VapC is a ribonuclease, the toxin of a bacterial toxin-antitoxin pair, and this one comes from Alphaproteobacteria. The site is a largely helical surface with a hydrophobic center and a charged rim.

Target sequence: MTSVVFDASAVLALVRDEPGADKVAPHVGRAAISAVNLQEVVKELLLSGLDEPTTRELLDELRLDVRAHDVAAAYAAAALHAQTRQYGRGLGDRSCLALAMQLGVPALTADREWKKVRVKNLKLEHIR

Starting binder, a 64-residue miniprotein: SEEERKEIQAKYPESEVAQIALKIYDLIMRAINSGDKSINNKVLIELGEKLFGALFREFIRQQQ

Predicted starting complex, target first:
């Protein structure tokens, strides 16, 4: 049962044991993530020196419910643009938010810029 | 330790965080025992230990 949606910063904080990791860990095994945000996580792990097979093996153990960025996700994320443009949100951020709204669960983030975001029916949890 | 691993696996089969932490522990130990000195393996061990620590703290919190 999915209880939250992780953005990339939440996953990275957990994997790197950064401030906020203790707020992410309770949700492990019960979190969804947009494939757009997974791409960011994978990129950061490759840059740290892991190869792709090792990155995949490490992330697979977290049992993330990875959701494709399909046509429905694209329209849902695009619909958030007008509500979030003034906060400087990127395309990946909107994919995360749209998924959280679709699933009816909070989005977890370490990104402080999200503290400004006000969207109806969207719950944000800041891990730091 | 391997004995602590077996005890946790047997006693807490329904703790998702514990079972995931044990999988990460197994991954770390396999990497250490491989003797592989590559940067890939060094980074895996470093990140694995950090991830295990965070998961283990949550497991302990759940037992309180």
């Amino acid at each position: 049962m999915t209880s939250v949606v992780f953005d990339a910063s939440a996953v990275l904080a957990l994997v790197r044991d950064e401030p906020g990791a203790d707020k992410v860990a309770p949700h492990v095994g019960r979190a969804a993530i947009s494939a757009v945000n997974l791409q960011e996580v994978v990129k950061e792990l490759l840059l740290s020196g892991l190869d792709e097979p090792t990155t995949r093996e490490l992330l697979d153990e977290l049992r993330l419910d990875v959701r494709a960025h399909d046509v429905a996700a694209a329209y849902a994320a695009a619909a958030l643009h007008a509500q979030t443009r003034q906060y400087g949100r990127g395309l990946g951020d909107r994919s995360c938010l749209a998924l959280a709204m679709q699933l009816g669960v909070p989005a977890l983030t370490a990104d402080r810029e999200w503290k400004k975001v006000r969207v109806k029916n969207l719950k944000l949890e800041h891990i730091r | 330790s391997e004995e602590e691993r077996k005890e946790i696996q047997a006693k807490y089969p329904e703790s998702e965080v514990a079972q995931i932490a044990l999988k990460i522990y197994d991954l770390i130990m396999r990497a250490i025992n491989s003797g592989d000195k590559s940067i890939n393996n060094k980074v895996l061990i470093e990140l694995g230990e950090k991830l295990f620590g965070a998961l283990f703290r949550e497991f302990i919190r759940q037992q309180q």

The binder's second and third helices cover the target's L14, V15, V28, L50, L58 and L62, with target residues D17, D22, E57, E61 and R63 around the edge. All structures and outcomes here are computed, not measured: each change in binding reflects how a structure prediction model scores that variant's interface.

## Trial 1: I20H and L51P

Binder I20 rests against target V28 and R63, and binder L51 against target L14, V15 and L62. With I20H and L51P, predicted binding is far weaker, and the starting design remains the incumbent. The model cannot place this variant reliably. Proline probably disrupts the third helix where it meets the hydrophobic center, though the histidine may contribute.

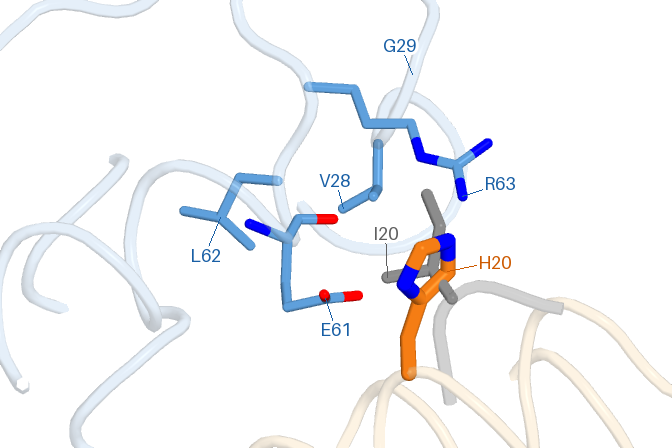
I20H near target V28, G29, E61, L62 and R63, with the old side chain gray, the new one orange and target residues blue. Dashes in these pictures mark polar contacts in a single prediction; only those that persist from model to model count as bonds in the text.

## Trial 2: L27V and R30E

Binder L27 touches target E57 and L58, while binder R30 forms a salt bridge with that same glutamate. The L27V, R30E variant scores about level with the incumbent, which stays. The valine reaches only E57, the new glutamate faces its like charge, and binder Q19 gains a hydrogen bond to target R63. Apparently the salt bridge is dispensable.

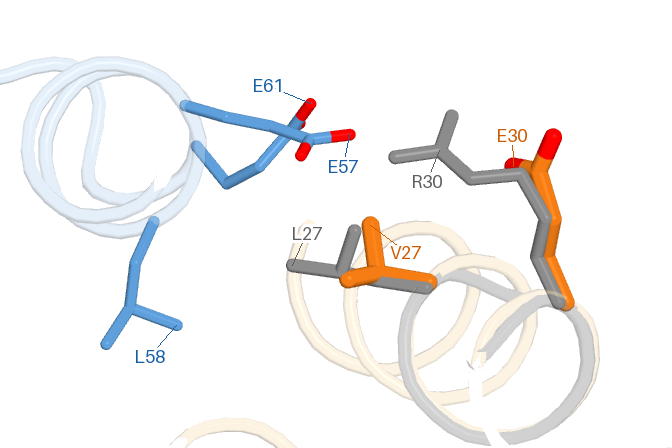
L27V and R30E beside target E57, L58 and E61.

## Trial 3: L27Y and L55M

L27Y replaces the leucine on target E57 and L58, and L55M the leucine on target V28. The pair is predicted to impair binding and is dropped. The tyrosine hydrogen-bonds to E57 but leaves L58, and the methionine extends to target L14 and A25. Valine also left L58 without cost, so I suspect the tyrosine's bulk or a poorer fit at binder position 55.

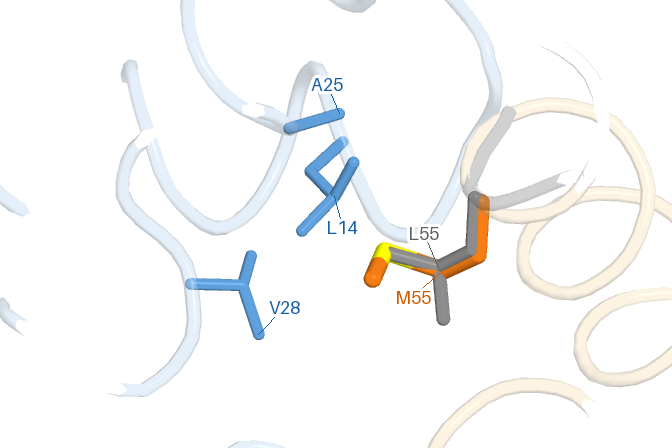
L55M with target L14, A25 and V28.

## Trial 4: K23R and V43K

Binder K23 lies against target E61, and binder V43 against target S48, G49 and L50. K23R with V43K leaves predicted binding essentially unchanged, so neither is kept. The arginine makes a salt bridge to E61 but also approaches target R63, and these effects may cancel. The lysine still touches S48 and L50.

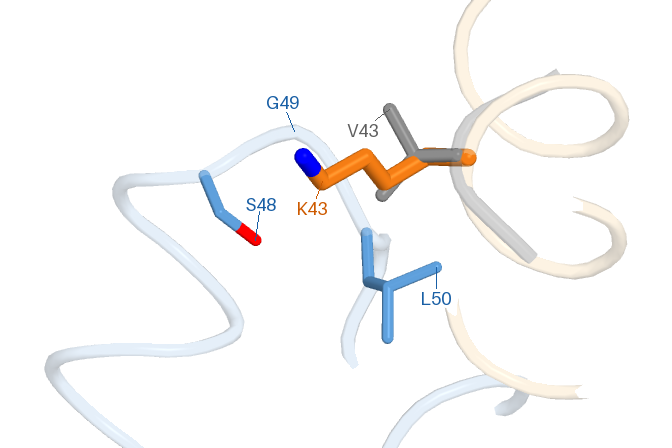
V43K alongside target S48, G49 and L50.

## Trial 5: I20P and L44K

I20P alters the contact with target V28 and R63, and L44K the contact with target T54. The predicted effect is neutral, and the incumbent stands. The proline touches target E61 instead, and the lysine stays on T54, although binder N40 loses its hydrogen bond there. This tolerance at position 20 points toward L51P as the main problem in trial 1.

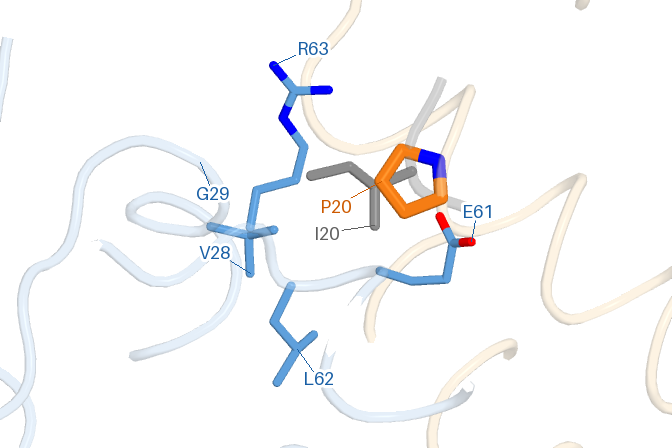
I20P near target V28, G29, E61, L62 and R63.

## Trial 6: R30M and E58Q

R30M replaces the binder arginine paired with target E57, and E58Q the glutamate lying on target A25 and P26. The modelled interaction gets much weaker, and both are discarded. The methionine makes no lasting contact, while the glutamine keeps the same neighbors. Since trial 2 gave up the salt bridge harmlessly, E58Q falls under suspicion, but the contacts do not explain the loss.

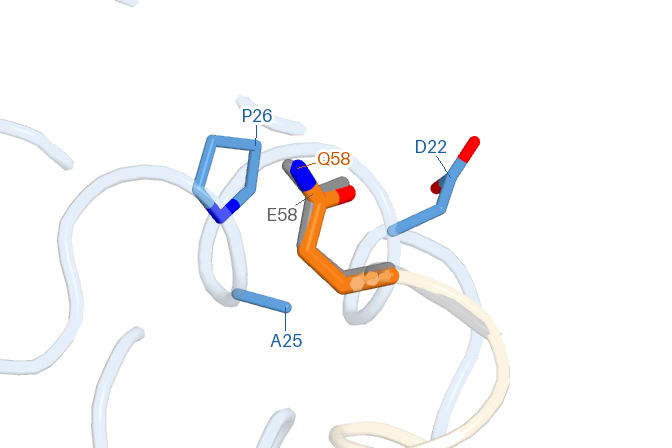
E58Q with target D22, A25 and P26.

## Trial 7: E4K and I39K

Binder E4 has no persistent target contact, and binder I39 just grazes target G49. E4K with I39K is predicted to improve binding, and this variant becomes the incumbent. K39 settles against G49, while K4 stays clear of the target. Added positive charge might suit the acidic rim, but neither change can be credited alone.

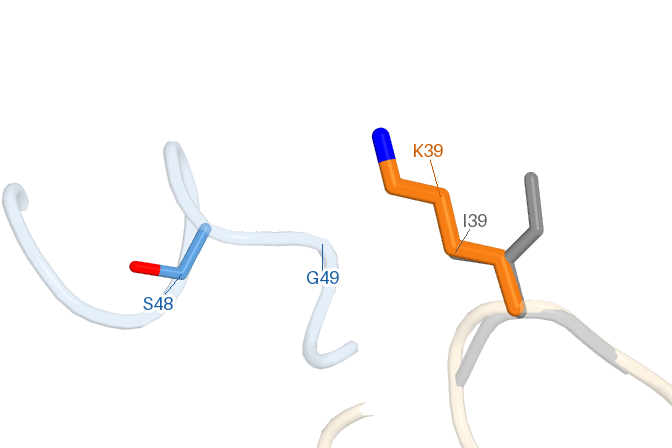
I39K beside target S48 and G49.

## Trial 8: L44W and K50Y

Binder L44 touches target T54, and binder K50 lies along target R16 and D17. Carrying L44W and K50Y, the variant scores far below the incumbent and is set aside. Both rings keep those neighbors, and the tryptophan adds target L58. However, binder L51 loses target V15, binder L27 leaves target L58, and the salt bridge to target E57 breaks. The extra bulk may be displacing the helices.

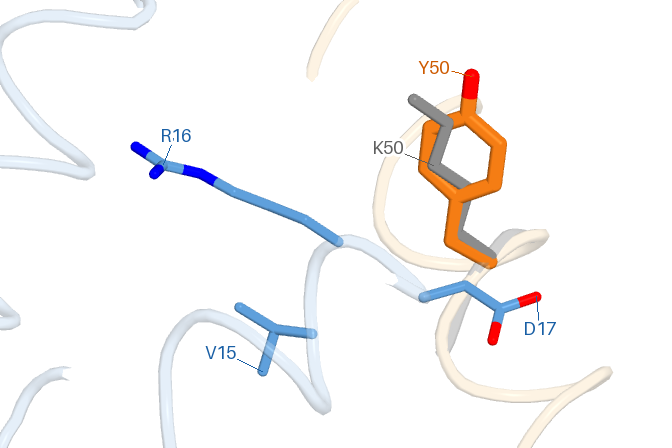
K50Y with target V15, R16 and D17.

## Trial 9: K50R and L55T

K50R changes the lysine on target R16 and D17, and L55T the leucine on target V28. Predicted binding falls sharply, so the incumbent holds. No dependable bound arrangement emerges. Threonine is short, polar and poor in helices, making it a plausible cause, although the bulkier arginine cannot be cleared.

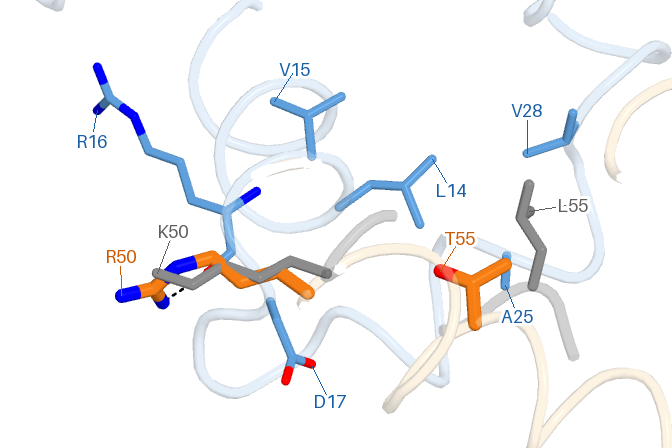
K50R and L55T among target L14, V15, R16, D17, A25 and V28.

## Trial 10: E16P and K23T

In the incumbent, binder E16 touches target G29 and pairs with target R30, and binder K23 touches target E61. E16P and K23T make little difference to the modelled interaction and are not retained. The proline only brushes target V28 and G29, the threonine hydrogen-bonds to E61, and binder Q19 bonds to target R63. This edge seems accommodating.

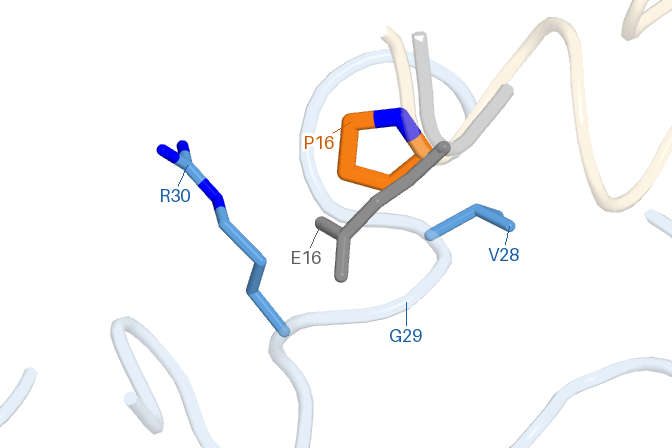
E16P near target V28, G29 and R30.

## Trial 11: Q9A and V43K

Q9A changes a binder residue with no regular target contact, and V43K again replaces the valine on target S48, G49 and L50. The variant scores much like the incumbent, which remains. The lysine now touches only L50. Binder K39 also loses target G49, suggesting that this contact does not account for the gain in trial 7.

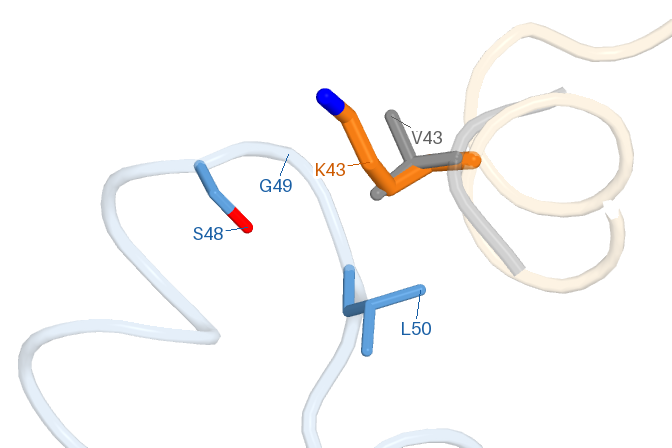
V43K next to target S48, G49 and L50.

## Trial 12: E16D and I24V

E16D shortens the side chain on target G29 and R30, and I24V the one on target E61. Predicted binding holds steady, and neither is adopted. The aspartate pairs with target R63 instead, while the valine almost loses E61 and binder K23 leaves it. Close contact with that glutamate appears optional.

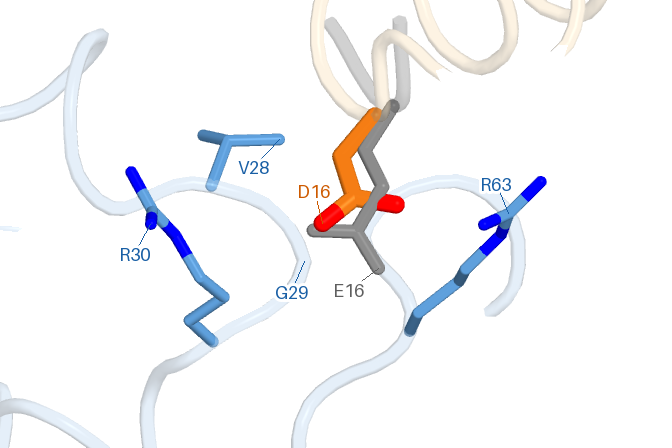
E16D with target V28, G29, R30 and R63.

## Trial 13: L47A and L55F

Binder L47 sits on target V15 and L50, and binder L55 on target V28. Together, L47A and L55F have a strongly negative predicted effect and are rejected. The binder's placement becomes uncertain. Alanine could leave a cavity in the hydrophobic center and phenylalanine could crowd it, and either might be enough.

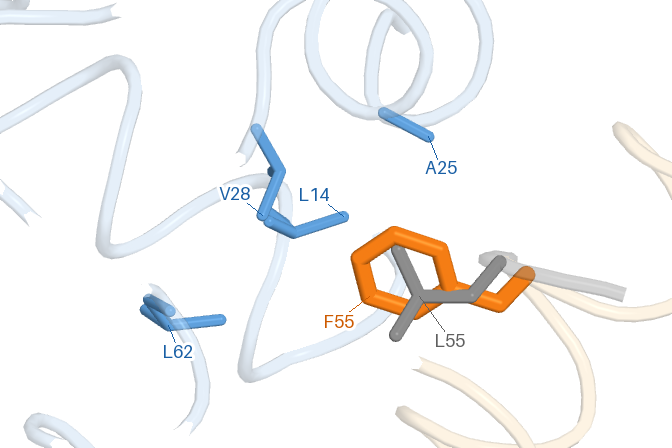
L55F among target L14, A25, V28 and L62.

## Trial 14: Y12N and G35K

Y12N and G35K both fall in binder loops without sustained target contact. The modelled interaction gets stronger, and both join the incumbent. Neither new residue engages the target. Binder Q19 gains its hydrogen bond to target R63, but that also appeared in trials 2 and 10 without a net benefit. An indirect effect on the binder's fold is possible; the contacts offer no clear explanation.

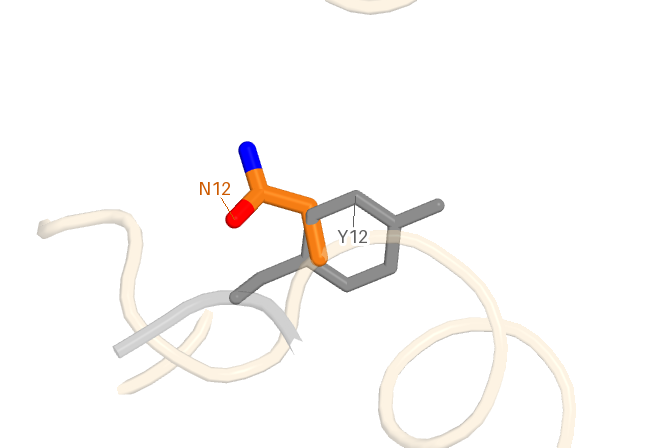
Y12N, with no target residue close enough to be drawn.

## Trial 15: Q19R and N40K

Binder Q19 hydrogen-bonds to target R63, and binder N40 to target T54 and to both the backbone and side chain of target D51. With Q19R and N40K, predicted binding is weaker, and the incumbent stays. The arginine loses steady contact, while the lysine lies on target L50 and D51 without those bonds. Earlier designs did without the Q19 bond, so losing the asparagine's grip is a plausible cause.

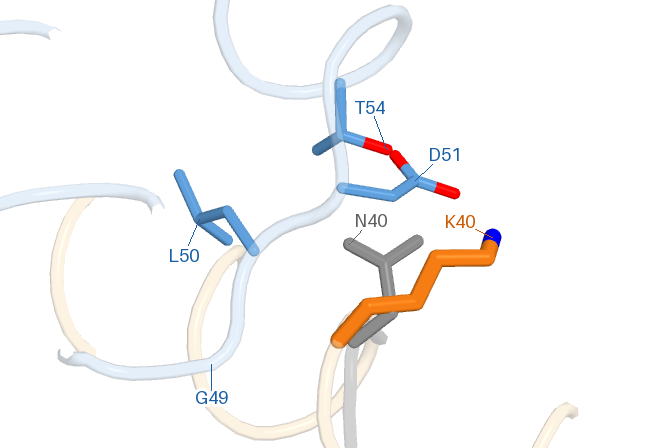
N40K with target G49, L50, D51 and T54.

## Trial 16: I20Q and K50E

I20Q replaces the isoleucine on target V28 and R63, and K50E the lysine on target R16 and D17. This pair scores below the incumbent and goes no further. Both the glutamine and binder L55 lose V28, and the glutamate sits close to the like-charged D17. Repulsion may contribute, but charge cannot be the whole story at position 50, since the arginine variant also fared badly.

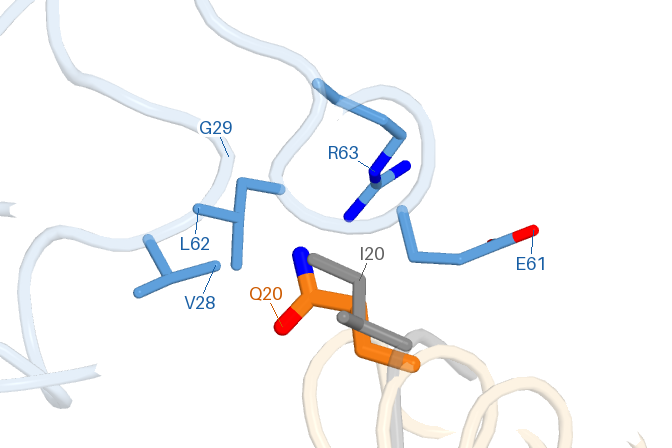
I20Q near target V28, G29, E61, L62 and R63.

## Trial 17: V43I and E58I

Binder V43 contacts target S48, G49 and L50, and binder E58 contacts target A25 and P26. V43I with E58I is predicted to impair binding, leaving the incumbent in place. I43 gives up S48, I58 adds target D22, and binder L47 shifts from target L50 to L58. Position 43 tolerated lysine, so removing the glutamate seems the likelier cause, though it is never tested alone.

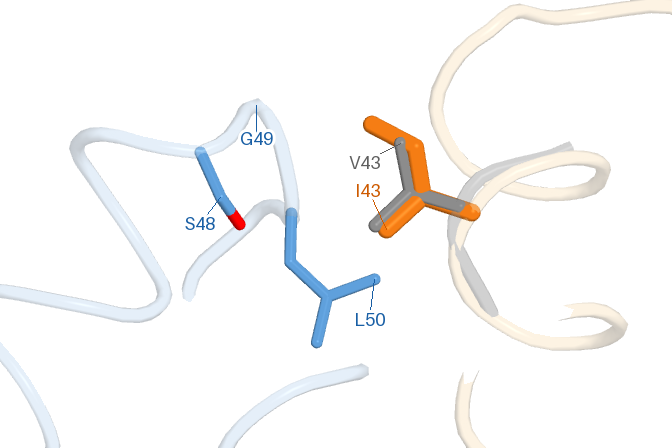
V43I beside target S48, G49 and L50.

## What the target wants

The best design comes from trial 14 and carries E4K, Y12N, G35K and I39K. It scores far above the start, and its interface is confidently predicted.

Final sequence: SEEKRKEIQAKNPESEVAQIALKIYDLIMRAINSKDKSKNNKVLIELGEKLFGALFREFIRQQQ

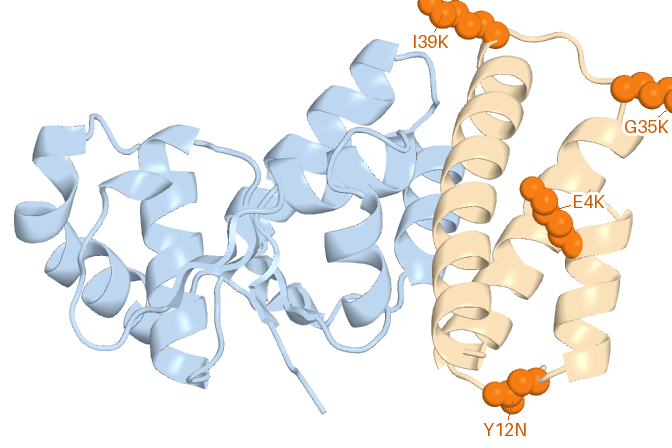
The final complex, with the target pale blue, the binder pale orange and side chains that differ from the start as orange spheres.

The predictions favor leucines at binder positions 47, 51 and 55, covering the target's L14, V15, V28, L50 and L62. Around them, they favor binder N40 hydrogen-bonding to target D51 and T54, binder K50 along target R16 and D17, and binder E58 over target A25 and P26. Every variant altering one of these scored lower, though always with a second change present. Binder R57 pairs with target D17 and D22 but is never varied.

Binder positions 16, 23, 24 and 43 look more permissive, and extra contacts alone do not predict stronger binding. The modelled gains come from changes at or beyond the interface's margin, mostly to lysine. The predictions argue against proline in the contact helix at position 51, resizing the central leucines, and crowding the interface with aromatic rings.